User: How does a helical binder cover a patch of aromatic and aliphatic side chains while also suiting the charged residues around it? My target is an HTH hxlR-type domain-containing protein, and I have a 93-residue minibinder.

Target: MAKMTRKCSDSPSCSVDYAFRRIGGKYKGRILWSLNEYKVIRFGELGRVLADVTTKMLTQTLRELEKDDLIVRKVYHQVPPMVEYSLSETGMELIPFITHLKEWGDQKMAKAKSKKKESTLLS

Starting binder: MSEEEREREEIRRFREKILKKLREDYRLLRRLYRKMRRIRDREKRRKRKRLAMILIEFMLDVLDDMEREEPDNEDIRELKRMVEEMKRKVEAE

Computed backbone of the complex, before any changes:
Amino acid sequence: MAKMTRKCSDSPSCSVDYAFRRIGGKYKGRILWSLNEYKVIRFGELGRVLADVTTKMLTQTLRELEKDDLIVRKVYHQVPPMVEYSLSETGMELIPFITHLKEWGDQKMAKAKSKKKESTLLS
Amino acid sequence: MSEEEREREEIRRFREKILKKLREDYRLLRRLYRKMRRIRDREKRRKRKRLAMILIEFMLDVLDDMEREEPDNEDIRELKRMVEEMKRKVEAE
Repeated sequence: MAKMTRKCSDSPSCSVDYAFRRIGGKYKGRILWSLNEYKVIRFGELGRVLADVTTKMLTQTLRELEKDDLIVRKVYHQVPPMVEYSLSETGMELIPFITHLKEWGDQKMAKAKSKKKESTLLS
Repeated sequence: MSEEEREREEIRRFREKILKKLREDYRLLRRLYRKMRRIRDREKRRKRKRLAMILIEFMLDVLDDMEREEPDNEDIRELKRMVEEMKRKVEAE
């Protein structure tokens, strides 16, 4: 039974991550996709959505996305401080392309699983 | 409906879907290129150029795959030429 991962939060090999790695971004595609789904999300909540990503890697990747002007980091100076993330205008403009990358990744992962199923049946 | 007919239909639909998506991506690339040229911030503009080049390389990878499967397909060949022209324009920026 060849089933492709259809949710990024369920697998580190999600189709968006697979496709986005071809264009140089470990975890970046999953983060951008998550922000498209949740609109505004706090750091802790994003860490729970991406449970397989360490806090250190999540922090580093978010910093890179902010420097590239793909996300907005908003700090509320309260006690304790609250930090929220959302897509920038540029990040939002990329969503149609990321959607097509996801669809391409879905197809490639489905094709790879079909090949493995066929090989397994022959062995 | 036979299993072979179902498979042939799926392949045809998938090819048409890919080509349609690439045409949409090309229109997005054109919009990004035009916006990139209007960006004054040098660092921001450079980052947009890098994104445009990555999109171009992805599109060319897919078009190369499709051309190998259908070398005489005029739609694939034409879109590939259009993306290659955009590549030259982005590189010149």

Reply: In the starting model, binder helix 2 lies against the target's I23, L94, F97, L101 and W104, while helix 1 meets its more polar H100, E103 and Q107. All structures and outcomes here are computed predictions, with no binding measurements behind them.

User: What does F58L in helix 2 do?

Reply: It gives a large predicted gain and becomes the running best. The phenylalanine touches target F97, L101 and W104. With leucine the binder shifts, and the side chain leaves W104 and adds target A19, F20 and I23. The smaller hydrophobe probably lets the helix settle better.

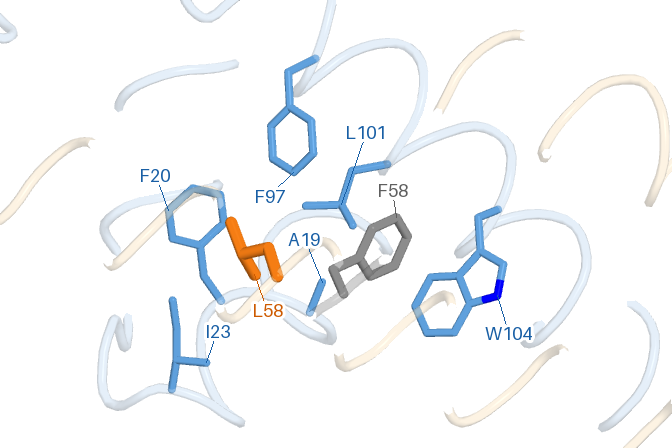
F58L, with the old side chain gray, the new one orange, and target A19, F20, I23, F97, L101 and W104 blue. Here and below, any dashes link polar atoms that lie close in one sampled model; the text goes by what most predictions agree on, which may be fewer bonds.

User: With L58 in place, what about K47D?

Reply: This variant is expected to be a weaker binder. The lysine hydrogen-bonds to the backbone of target K67 and rests against D68. Aspartate keeps no lasting contact, and its charge may suit that acidic neighborhood poorly.

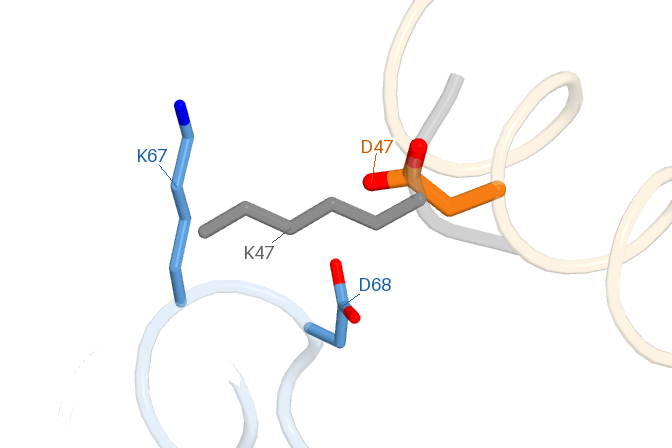
K47D beside target K67 and D68.

User: And F14S, in helix 1?

Reply: It is inferior by the score. Serine hydrogen-bonds to target Q107, which apparently cannot replace the ring's packing against E103, W104 and Q107.

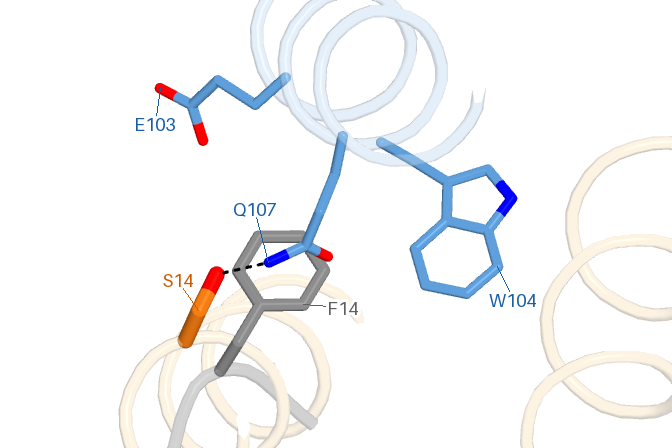
F14S with target E103, W104 and Q107.

User: How does K17F fare?

Reply: The result is a predicted loss. The lysine only grazes target E103, whereas phenylalanine lies against it, but binder K21 loses its salt bridge to that glutamate. Trading a charge partner for a nonpolar neighbor may be the cost.

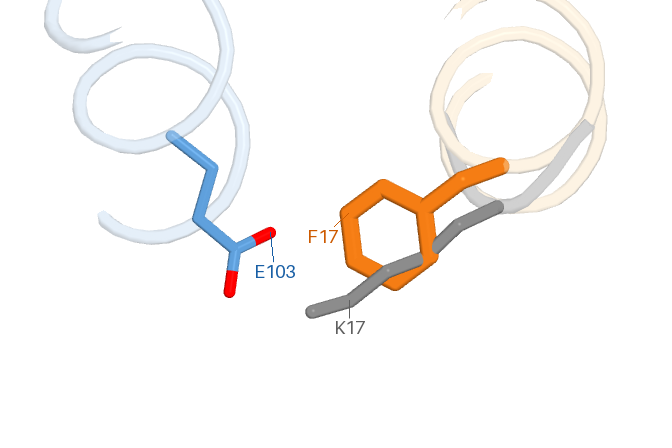
K17F next to target E103.

User: What happens with L51Y?

Reply: A much weaker binder is expected. The leucine sits against target L94, and with tyrosine the binder has no reliable placement. The ring may be too bulky, though there are no dependable contacts to confirm that.

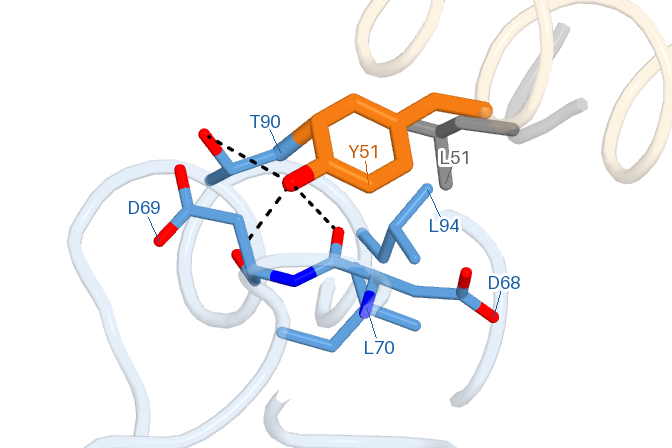
L51Y among target D68, D69, L70, T90 and L94.

User: And L51R?

Reply: This is also a large predicted loss, again with an uncertain binding mode. A long, charged side chain plausibly fits badly where leucine meets target L94.

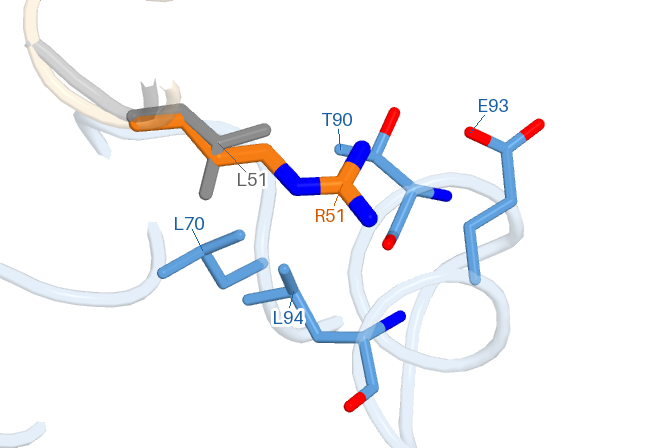
L51R overlaid on the running best's pose, with target L70, T90, E93 and L94.

User: What about D61F, further along helix 2?

Reply: It is superior by the score and joins F58L in the running best. The aspartate forms a salt bridge with target R22. Phenylalanine gives that up but still lies against R22 and adds Y18, A19 and L101, suggesting that covering this surface is worth more than the ion pair.

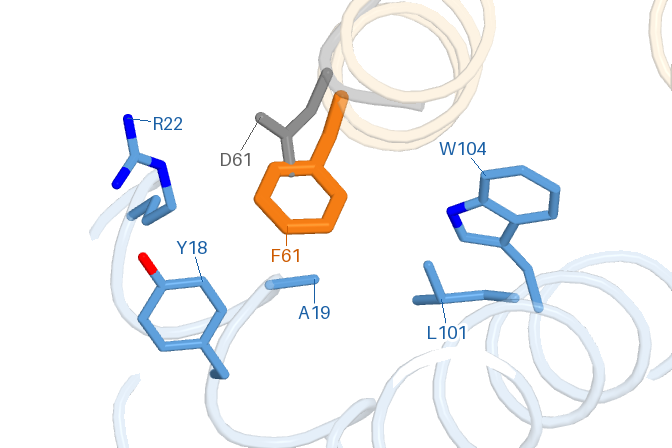
D61F with target Y18, A19, R22, L101 and W104.

User: On that design, what does D65G do?

Reply: It brings a predicted loss. The aspartate hydrogen-bonds to target W104 and pairs with K108, while glycine hardly reaches W104. Losing those polar links is a likely cause, and glycine also tends to destabilize helices.

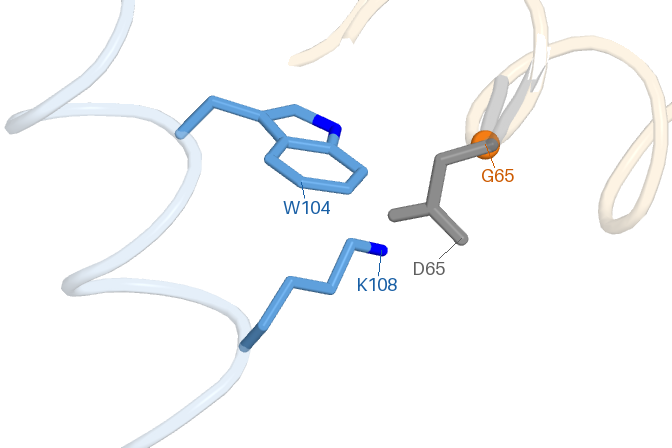
D65G beside target W104 and K108.

User: How about D25W in helix 1?

Reply: The variant is inferior by the score. Like aspartate, tryptophan touches target F97 and hydrogen-bonds to H100, and it also reaches L101. However, binder K21 loses its salt bridge and binder I54 loses target F20 and I23, so the bulk seems to disturb the fit elsewhere.

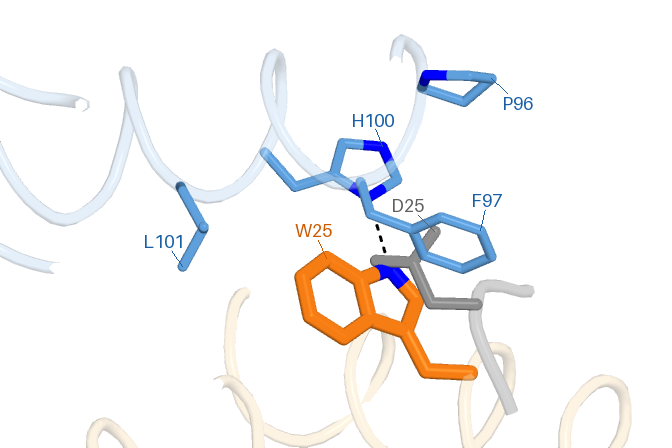
D25W with target P96, F97, H100 and L101.

User: What does F14Y change?

Reply: Predicted binding is about the same, so F14 stays. Tyrosine keeps target Q107 but drops W104. Set beside the serine result, this suggests that either ring supplies useful bulk.

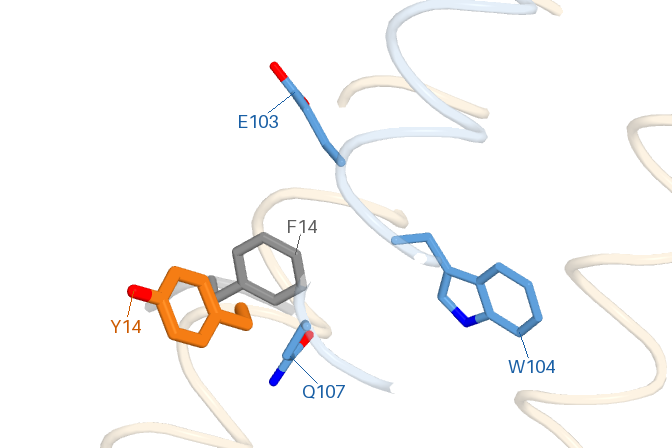
F14Y near target E103, W104 and Q107.

User: And D25L?

Reply: It is expected to be a far weaker binder. Leucine retains target F97 but cannot hydrogen-bond to H100, and binder D65 also loses its hydrogen bond to target W104. Tryptophan keeps the H100 bond and suffers less, so that bond probably matters.

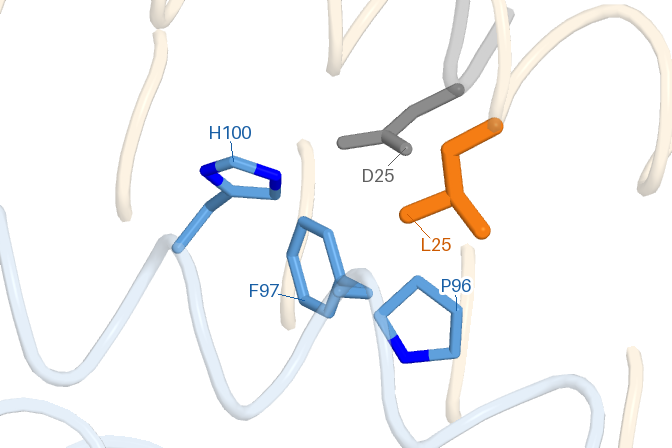
D25L with target P96, F97 and H100.

User: How does K17L compare?

Reply: It is level by the score and is not kept. The faint contact with target E103 disappears. Unlike phenylalanine, leucine leaves the salt bridge of binder K21 intact, which may be why it is tolerated.

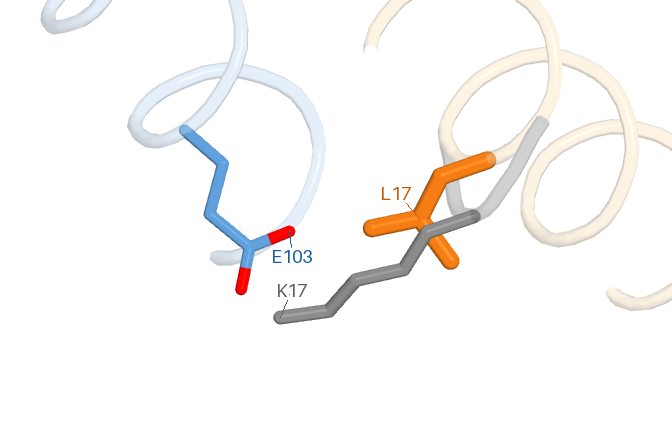
K17L near target E103.

User: What about V62W?

Reply: That substitution is a predicted loss. Valine touches target W104, and tryptophan adds F97, H100 and L101. Meanwhile binder I54 and F61 lose target F20 and L101, respectively, and binder D65 loses its hydrogen bond. The large ring appears to gain contact at its neighbors' expense.

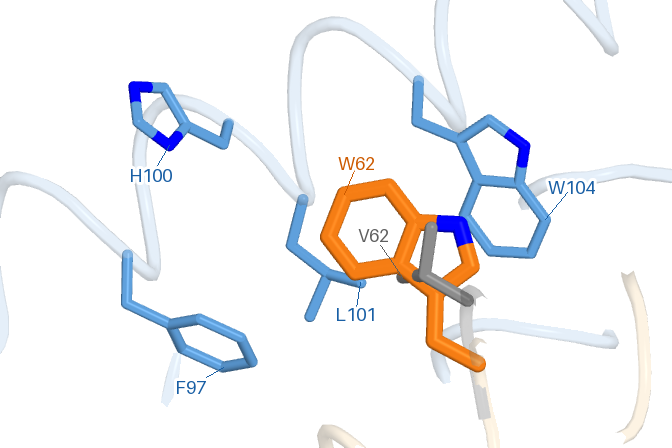
V62W among target F97, H100, L101 and W104.

User: What does L55A do?

Reply: It is far superior by the score, and the running best now carries it with F58L and D61F. Leucine touches target L94 and F97, and alanine keeps only F97. Yet helix 1 gains packing, with binder D25, L28 and L29 against target H100, P96 and F97, respectively. Removing bulk from helix 2 probably lets helix 1 close in.

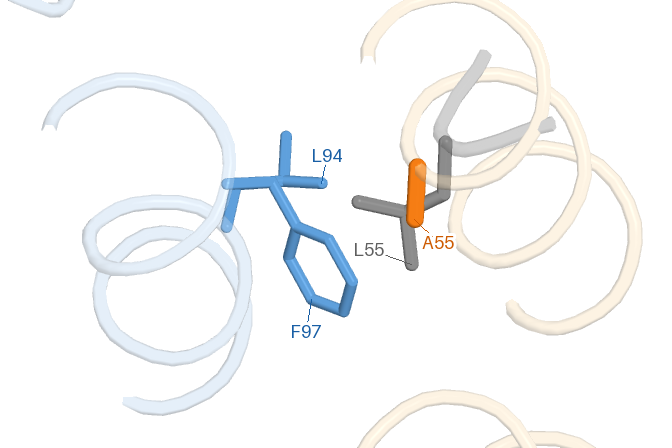
L55A beside target L94 and F97.

User: How does D65G behave in this background?

Reply: Here there is no clear predicted change, and D65 stays. Glycine again gives up the hydrogen bond to target W104 and the salt bridge to K108, so the local contacts do not explain the different outcome.

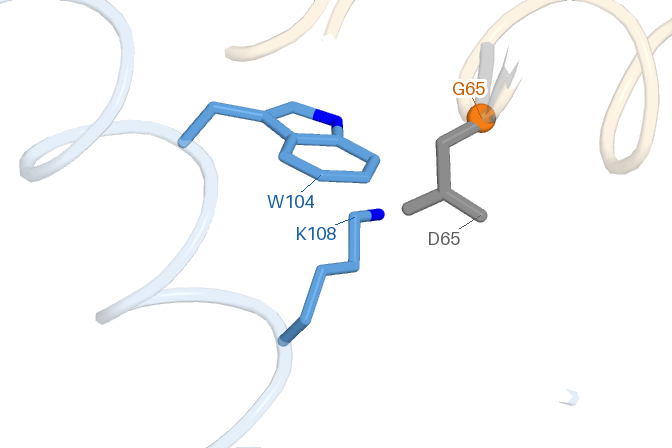
D65G in the A55 background, with target W104 and K108.

User: And K35R?

Reply: It is expected to bind about equally well, so K35 remains. Either positive side chain forms the salt bridge with target E93.

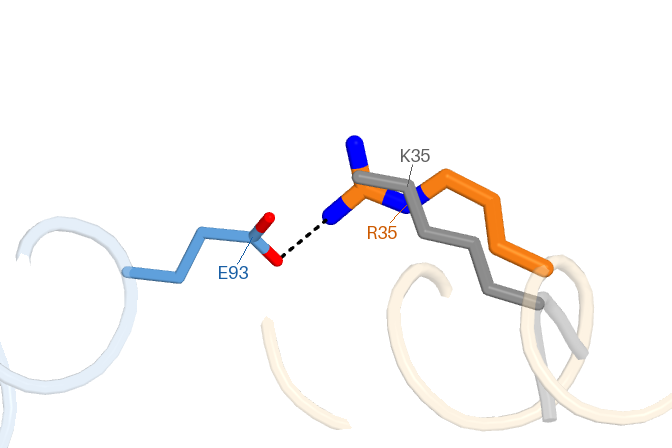
K35R next to target E93.

User: What about R48M?

Reply: The variant ties by the score and is not carried forward. Methionine loses the arginine's salt bridge to target E93 and finds no stable partner. Binder K35 also pairs with E93, perhaps making that bridge dispensable.

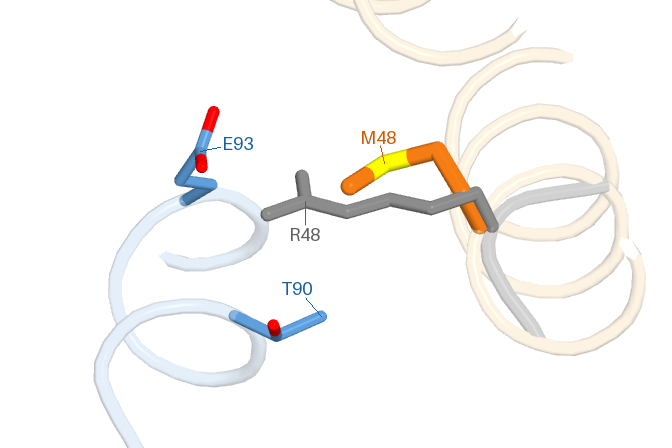
R48M with target T90 and E93.

User: How does L51A fare?

Reply: The prediction is neutral, and L51 stays. Leucine rests on target T90 and L94, which alanine only brushes. Given the tyrosine and arginine results on an earlier design, avoiding oversized residues here seems more important than filling the space.

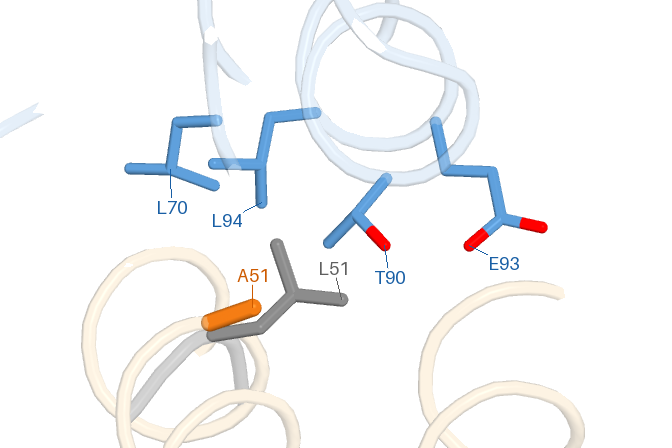
L51A among target L70, T90, E93 and L94.

User: And I54R?

Reply: Expected binding is essentially unchanged, so I54 remains. Arginine keeps target F20 and L94, loses I23, and hydrogen-bonds to the backbone of G24. It also approaches the target's positive K28, so benefits and costs may cancel.

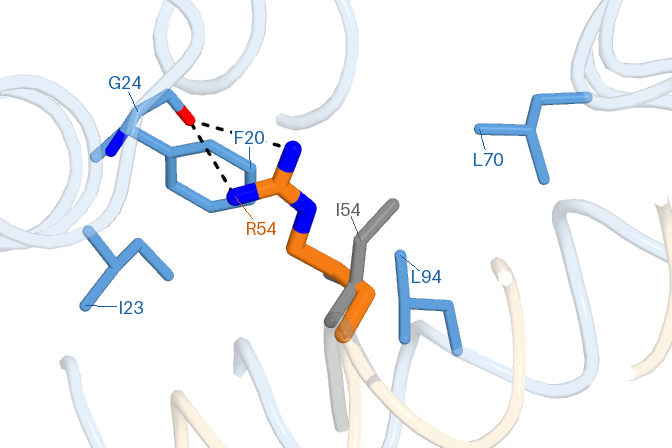
I54R with target F20, I23, G24, L70 and L94.

User: Which design is best overall, and what does this target want?

Reply: The design combining F58L, D61F and L55A ranks highest and is expected to be a much stronger binder than the start.

Final binder: MSEEEREREEIRRFREKILKKLREDYRLLRRLYRKMRRIRDREKRRKRKRLAMIAIELMLFVLDDMEREEPDNEDIRELKRMVEEMKRKVEAE

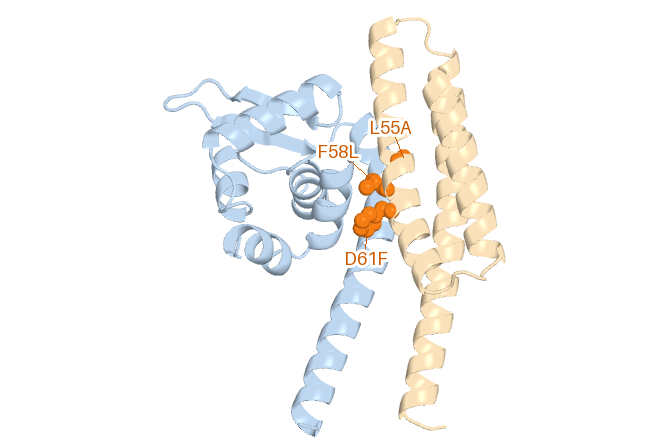
The final complex, with the target pale blue, the binder pale orange, and side chains that differ from the start as orange spheres.

The predictions favor a carefully sized hydrophobic face on binder helix 2: alanine at 55 against target F97, leucine at 58 among target F20, F97, I98 and L101, and phenylalanine at 61 over target Y18, A19 and R22. Around it they favor an aromatic ring at binder 14, aspartate at 25 bonding to target H100, and lysine at 47 by the acidic edge. The salt bridge from binder K21 to target E103 also looks worth preserving, on indirect evidence.

Binder positions 35, 48 and 54 tolerate the substitutions tried, and the value of D65 depends on the background. The predictions disfavor tyrosine or arginine at 51, tryptophan at 25 or 62, leucine at 25, phenylalanine at 17, serine at 14 and aspartate at 47. Extra bulk appears to help only where it leaves the rest of the binder well seated.